# Antibody Fv variants against a B5 domain-containing protein

The target is a B5 domain-containing protein: MHKLPSITPQKVIRILERKGFVVDRAKGSHRIYYHSKGGRRVVIPYHRKDLPKGTLMEILKQASIDKEELVKLL

Starting Fv, with heavy (HC) and light (LC) chains each numbered sequentially: VH: EVQLVQSGAEVKKPGSSVKVSCKASGGSFSDVEISWVRQAPGQGLEWMGGIDLGDGTANYAQKFQGRVTITADESTSTAYMELSSLRSEDTAVYYCARYAIYKTSPPIWGQGTLVTVSS VL: NFMLTQPHSVSESPGKTVTISCTRSSGDSYVRTVYWYQQRPGSAPTTVIYRNSKRASGVPDRFSGSIDSSSNSASLTISGLKTEDEADYYCQSYDLSTKTWVFGGGTKLTVL

Predicted complex (target, then binder):
């Protein structure tokens, strides 16, 4: 396992979309995504800066995406 | 079960205002949005605006910006929609609908409130 | 801003299958969630499908929803069509840029 990459919300959103997540709505500065199968929910901040590492890890946990898979999908 | 009960029908004159209430019973009130949707006779559904009951943020369709105000009273679980400067074209049935923001549950609709604007 | 386009009317015989389309007029690939409502004459709308494909409580499993990102569209499919399915059907989706909701124009389903 290598270090977690520096990545923007926009790049994570593209990965979520490839994994079958679809945006439901905005809430404040966040966007809410649901997986088309099973209804798994991901809440992601929407801004232009790289995500804090802790925030990225939480998003990956919600999406059920591990670090190796994230790196492959970049 | 979540239910939405709206205030009764109203007859208004042009230039006046109307305030319709939508009382929710059951369910969580902090993670929902209440939308207001109208339907003129023989026409389709038209989204007017909505309010996030958790943070009080309201958003409005551009067509109604400046004429509609949507508010909520958490202590009574009631949302309100006020439409000002009424015209005959505002004659419609006004619905409220409750959307769960995080929970996987379907939107729930109120029964509708007929507002008739005539001279 | 975008529009959701539905056929004005569709008709089909009892027992058959009908599909009602909902097409987004502009913008990026179709990545937004779609909701479907049924409205019988004189009644409030009721939710049939929410979040693309989930059926509301009490909705028969002959109702299904799907999205197709390549054509920027969503579909409501009703199989085993019954006369009680005769109604107006509306799709709805979210406009992220304005943080507002948009309804389709509605489709009148006739069961002959």

Nothing here is assayed; all structures and binding effects are model predictions.

## Round 1: LC p.Leu96Phe

The LC p.Leu96Phe variant is predicted to bind about as well as the start, which remains the current lead. In CDR-L3, phenylalanine keeps leucine's contacts with target Val23, Ala26 and Arg31 and adds Arg25, without evident benefit.

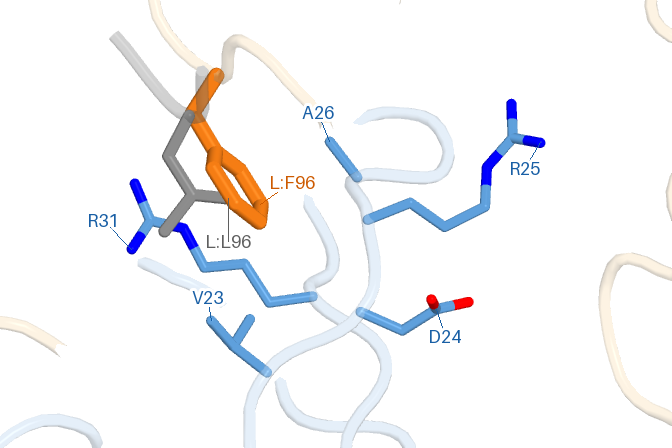
LC p.Leu96Phe (old side chain gray, new orange) beside target Val23, Ala26 and Arg31 (blue). Dashes in these pictures mark polar contacts in a single prediction; the description keeps to bonds found in a majority of the models.

## Round 2: LC p.Tyr94Lys

Under LC p.Tyr94Lys, predicted binding is far worse. The CDR-L3 tyrosine lies against target Arg25 and Ala26, whereas the variant cannot be placed reliably. Lysine probably sacrifices ring packing and brings positive charge too near the arginine.

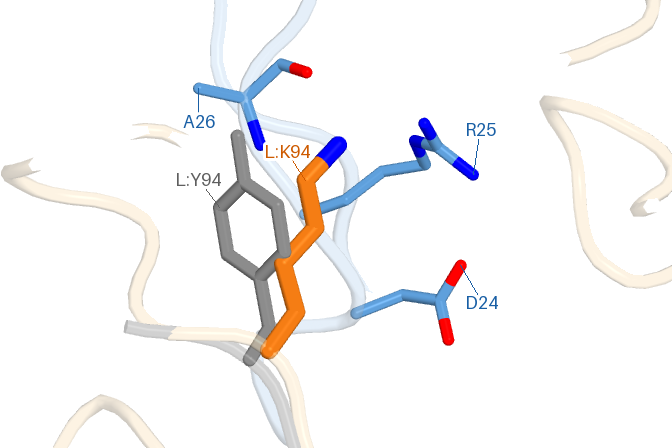
LC p.Tyr94Lys overlaid on the earlier pose, with target Arg25 and Ala26.

## Round 3: HC p.Glu33Ile + HC p.Ile101Leu + LC p.Lys99Leu

This combination is predicted to be strongly unfavorable. In the current lead, HC Glu33 forms a salt bridge with target Arg25, HC Ile101 contacts target Arg25 and Lys27, and LC Lys99 hydrogen-bonds to the target Gly28 backbone. No dependable complex emerges; losing the acid is one plausible cause.

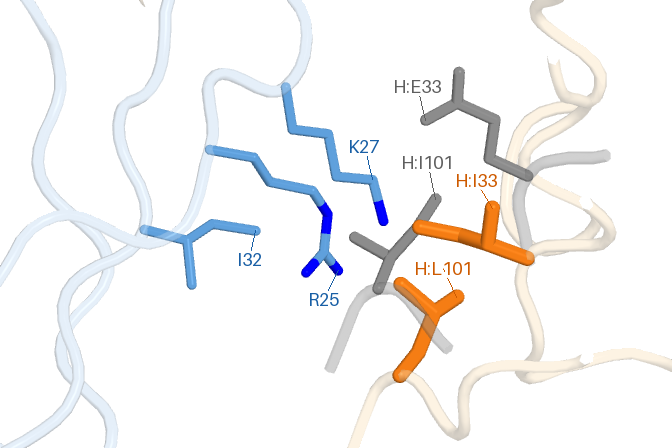
HC p.Glu33Ile + HC p.Ile101Leu near target Arg25, Lys27 and Ile32.

## Round 4: HC p.Asp52Ile + HC p.Tyr102Leu + LC p.Leu96Gly

This variant is expected to bind far worse. It removes the charge pairing HC Asp52 with target Lys27, the HC Tyr102 ring against target Lys27, Ile32, Arg41 and Val43, and the LC Leu96 side chain. Its placement is uncertain, and the effects cannot be separated.

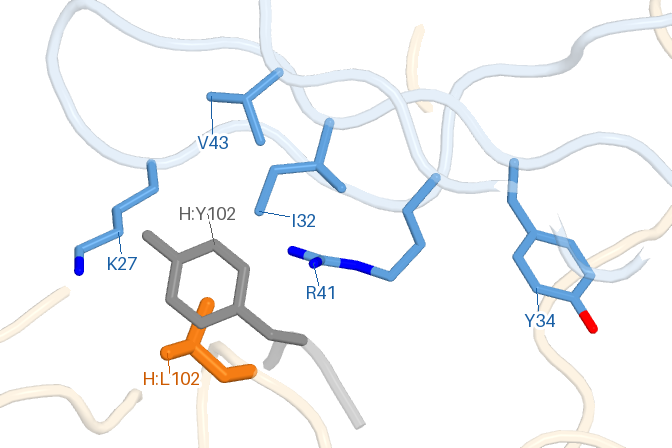
HC p.Tyr102Leu among target Lys27, Ile32, Arg41 and Val43.

## Round 5: HC p.Tyr102Trp + LC p.Arg51Thr + LC p.Tyr94Lys

Under these mutations, computed binding is far worse, with no trustworthy geometry. Threonine cannot reproduce the salt bridge from LC Arg51 in CDR-L2 to target Asp24, although LC p.Tyr94Lys, damaging alone, could suffice to explain the result.

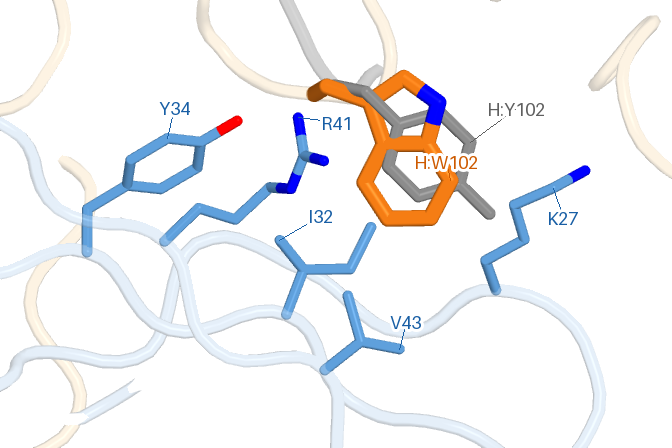
HC p.Tyr102Trp overlaid on the earlier pose, with target Ile32, Arg41 and Val43.

## Round 6: HC p.Asp52Gly + LC p.Leu96Asp

This pair is predicted to be unfavorable. LC Asp96 gains a salt bridge to target Arg31 but loses Ala26, while HC Gly52 gives up the bridge to target Lys27. The new charge pair apparently fails to offset the losses.

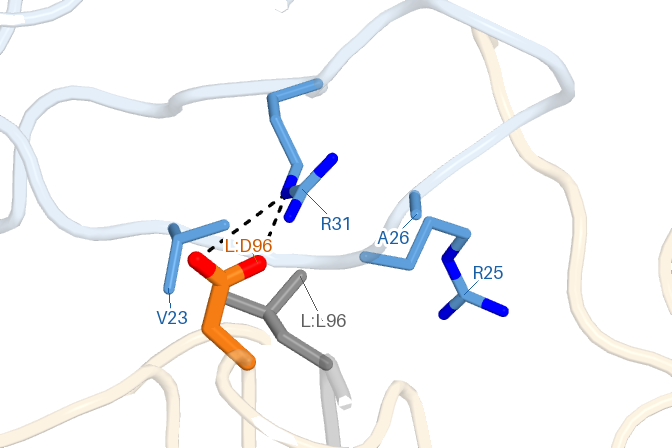
LC p.Leu96Asp beside target Val23, Ala26 and Arg31.

## Round 7: HC p.Glu33Tyr + HC p.Tyr99Phe + LC p.Arg32Ser

This variant is modelled as binding far worse. Beforehand, HC Glu33 pairs with target Arg25, HC Tyr99 grazes that arginine, and LC Arg32 rests on target Val23. The new contacts are unresolved. As in round 3, the missing acid is a suspect but is not isolated.

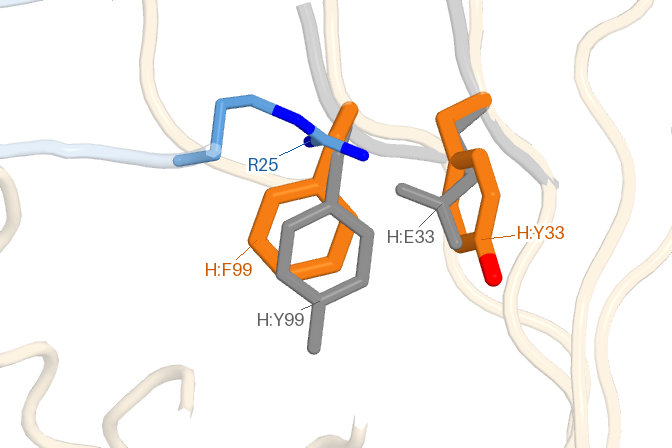
HC p.Glu33Tyr + HC p.Tyr99Phe overlaid on the earlier pose, with target Arg25.

## Round 8: LC p.Thr33Arg

Under LC p.Thr33Arg, predicted binding is far worse. This CDR-L1 threonine hydrogen-bonds to the target strand at Val23 and touches Asp24. Arginine yields no reliable placement, perhaps because it is too long for such a close backbone approach.

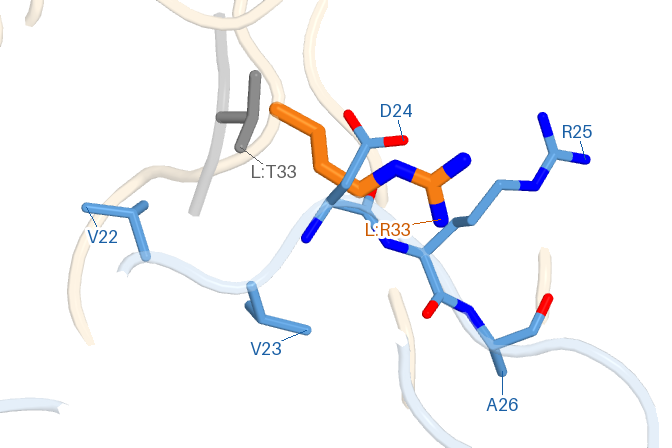
LC p.Thr33Arg overlaid on the earlier pose, with target Val23 and Asp24.

## Round 9: HC p.Tyr102Trp + LC p.Val31Met

This pair is computed to be unfavorable, so the start remains the current lead. In CDR-H3, tryptophan keeps tyrosine's packing partners but loses the backbone hydrogen bond to target Tyr34. LC position 31 only brushes target Val22 with either side chain. New CDR-L2 contacts with target Ser36 apparently do not compensate.

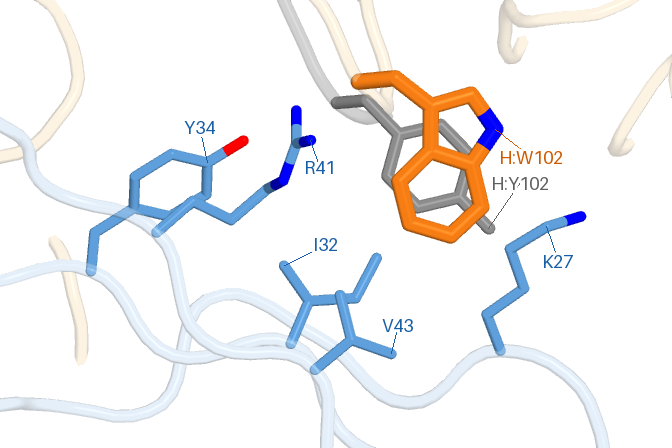
HC p.Tyr102Trp among target Ile32, Tyr34, Arg41 and Val43.

## Round 10: LC p.Arg32Val

The LC p.Arg32Val variant is predicted to bind better and becomes the current lead. Both residues contact target Val23, but LC Val31 now settles against target Val22 and LC Ser53 bonds to the target Ser36 backbone. The benefit may come from loop seating, despite LC Arg51 approaching the like-charged target Arg25.

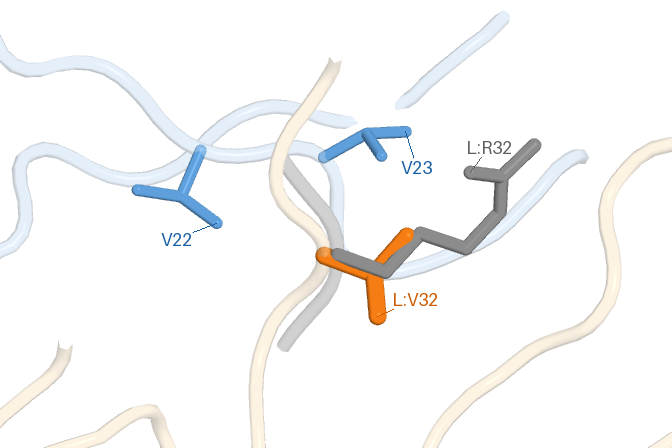
LC p.Arg32Val beside target Val22 and Val23.

## Round 11: LC p.Arg51Phe

Under LC p.Arg51Phe, modelled binding is worse. Phenylalanine lies against target Asp24 and Tyr34 and removes the positive charge near Arg25, but forfeits arginine's hydrogen bond to target Tyr34. Polar interactions seem to matter more here than packing alone.

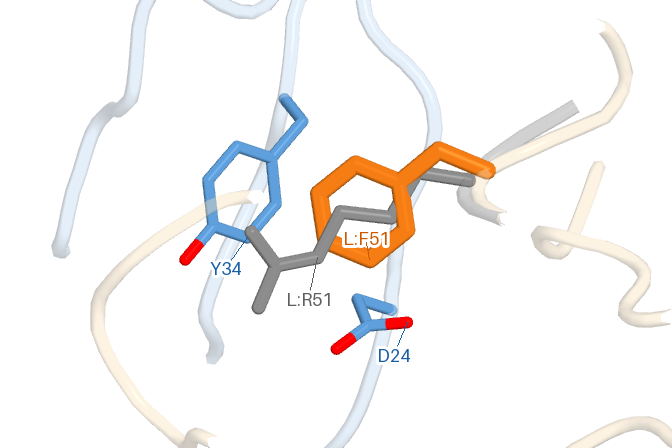
LC p.Arg51Phe beside target Asp24 and Tyr34.

## Round 12: HC p.Thr104Asn + LC p.Thr33Ala

This pair is predicted to be favorable and is carried forward. HC Asn104 reaches target Tyr34 and bonds to the Gly39 backbone, where threonine has no consistent contact. LC Ala33 sheds packing against target Val22 and Asp24 but retains backbone pairing with Val23. HC Lys103 replaces HC Tyr102 in bonding to target Tyr34. Either mutation could be responsible.

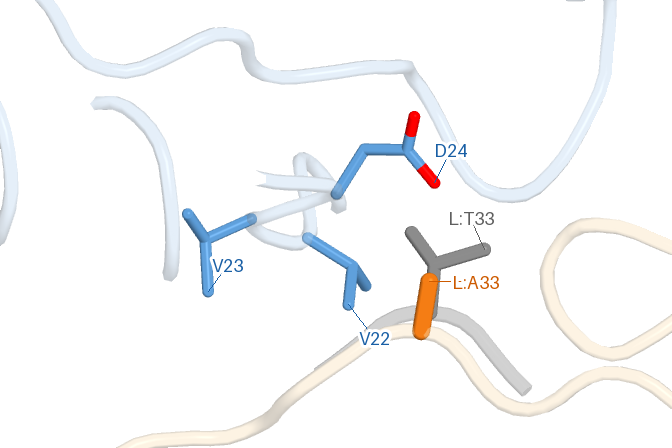
LC p.Thr33Ala along target Val22, Val23 and Asp24.

## Round 13: LC p.Lys54Asn

The LC p.Lys54Asn variant is expected to bind about as well as the current lead and is not retained. This CDR-L2 position trades a hydrogen bond to the target His35 backbone for a glancing contact with Gly38. LC Val31 regains backbone pairing with target Val23 while HC Asn104 loses its bond to target Gly39, so the changes may cancel.

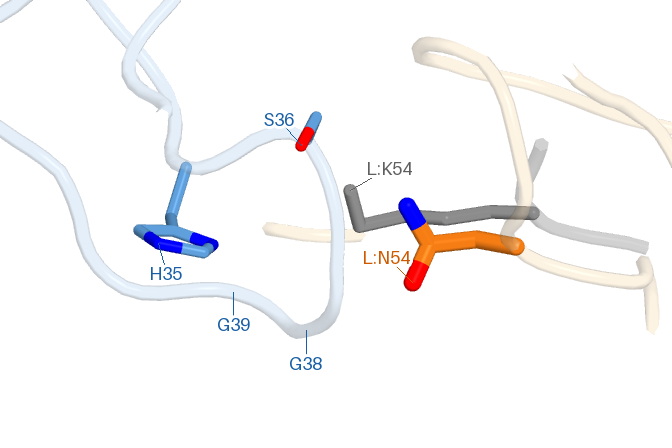
LC p.Lys54Asn near target His35 and Gly38.

## Round 14: LC p.Ser53Asn

Under LC p.Ser53Asn, predicted binding is essentially unaffected, and serine stays. Both small polar residues hydrogen-bond to the target Ser36 backbone, which probably makes them interchangeable.

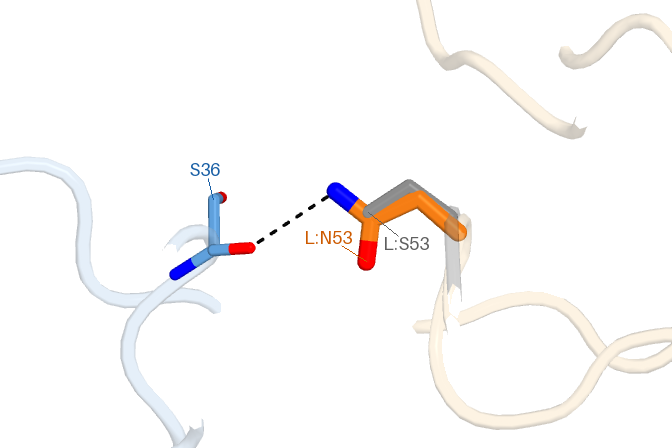
LC p.Ser53Asn beside target Ser36.

## Round 15: LC p.Leu96Tyr

LC p.Leu96Tyr is predicted to be strongly unfavorable. Tyrosine keeps target Ala26 and Arg31 but loses Val23, and LC Tyr94 loses a hydrogen bond to the target Ala26 backbone. Since phenylalanine is tolerated in round 1, the hydroxyl may fit poorly, though the backgrounds differ.

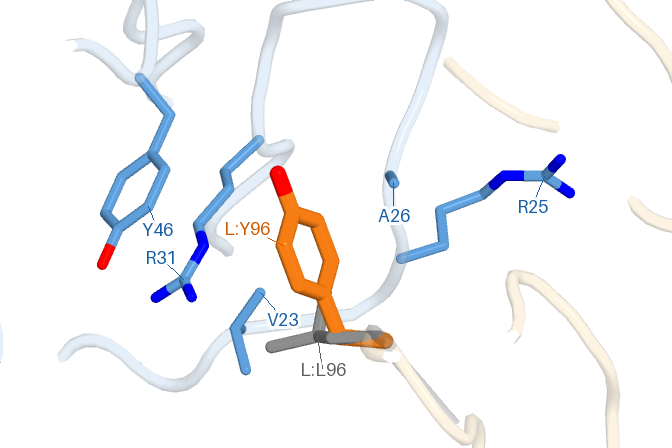
LC p.Leu96Tyr among target Val23, Ala26, Arg31 and Tyr46.

## Round 16: HC p.Gly54Pro + LC p.Val32Arg + LC p.Lys54Asn

This variant is computed to bind better and becomes the current lead. LC Asn54 bonds to the target backbone at Gly38 instead of His35, and the restored LC Arg32 only skims target Val22 and Val23. HC Asp52 gains a salt bridge to target Arg25, while CDR-H3 loses packing against target Lys27.

HC position 54 makes no lasting contact either way, but proline may stiffen CDR-H2. That is tentative: LC p.Lys54Asn alone appears neutral and round 10 favors LC Val32, yet proline is never tested separately.

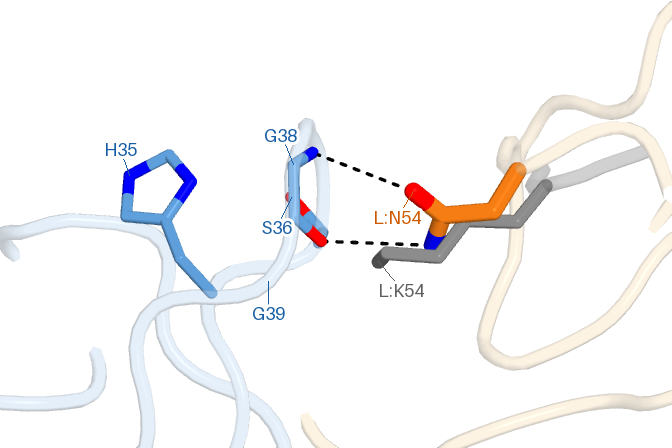
LC p.Lys54Asn near target His35, Ser36 and Gly38.

## Round 17: HC p.Asp55Trp

Under HC p.Asp55Trp, predicted binding is worse. Tryptophan makes only marginal contact with target Lys27, and the salt bridges from both HC Asp55 and HC Asp52 to that lysine disappear. Bulk seems a poor substitute for negative charge here.

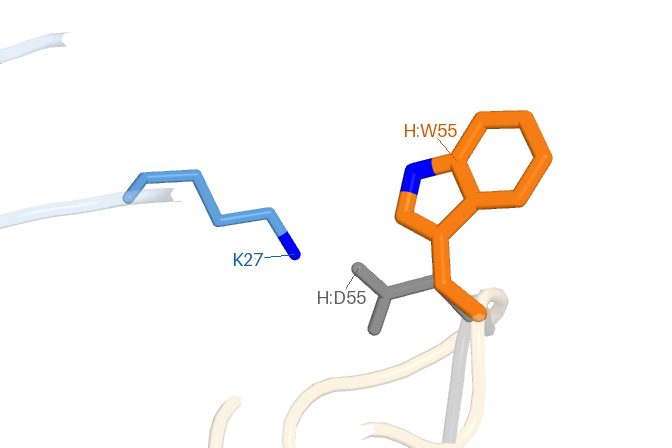
HC p.Asp55Trp beside target Lys27.

## Round 18: HC p.Tyr102Leu + LC p.Val31Ile + LC p.Ala33Ser

This combination is predicted to be strongly unfavorable. HC Leu102 holds target Arg41 but loses Ile32 and Val43, LC Ile31 disengages from target Glu17 and Val23, and both CDR-H2 bridges to target Lys27 vanish. Hydrogen bonds from LC Ser33 to the target Val23 and Asp24 backbone apparently cannot compensate. No single mutation is isolated.

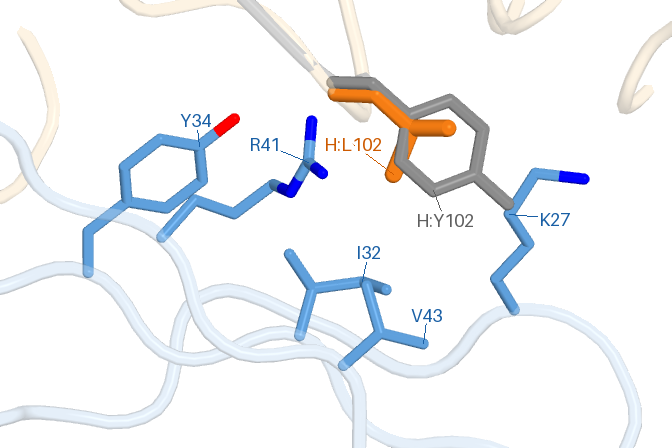
HC p.Tyr102Leu among target Ile32, Arg41 and Val43.

## HC p.Gly54Pro + HC p.Thr104Asn + LC p.Thr33Ala + LC p.Lys54Asn

The round 16 design, with these net mutations, ranks best and is predicted to bind far better than the start, through a confidently modelled interface.

Its sequence: VH: EVQLVQSGAEVKKPGSSVKVSCKASGGSFSDVEISWVRQAPGQGLEWMGGIDLPDGTANYAQKFQGRVTITADESTSTAYMELSSLRSEDTAVYYCARYAIYKNSPPIWGQGTLVTVSS VL: NFMLTQPHSVSESPGKTVTISCTRSSGDSYVRAVYWYQQRPGSAPTTVIYRNSNRASGVPDRFSGSIDSSSNSASLTISGLKTEDEADYYCQSYDLSTKTWVFGGGTKLTVL

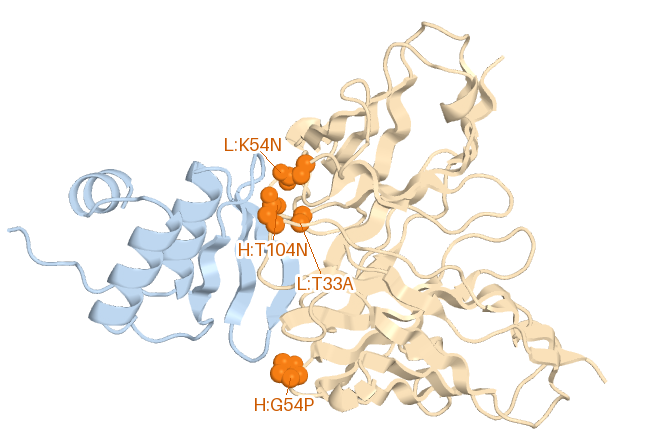
The final complex, with the target pale blue, the binder pale orange and side chains differing from the start as orange spheres.

## What this target wants from a binder

The predictions favor acids at HC 33, 52 and 55, facing target Arg25 and Lys27, and arginine at LC 51, facing target Asp24 and Tyr34. For packing, they favor LC Tyr94 over target Arg25 and Ala26, leucine or phenylalanine at LC 96, and HC Tyr102 against target Ile32, Arg41 and Val43. A small residue at LC 33 suits backbone pairing with target Val23, while polar residues at LC 53, LC 54 and HC 104 suit the target loop from Ser36 to Gly39. Evidence for HC 33, 52, 102 and 104, and for HC Pro54, comes only from combined mutations.

The predictions argue against lysine at LC 94, arginine at LC 33, tyrosine at LC 96, and aromatic replacements for the charges at LC 51 and HC 55.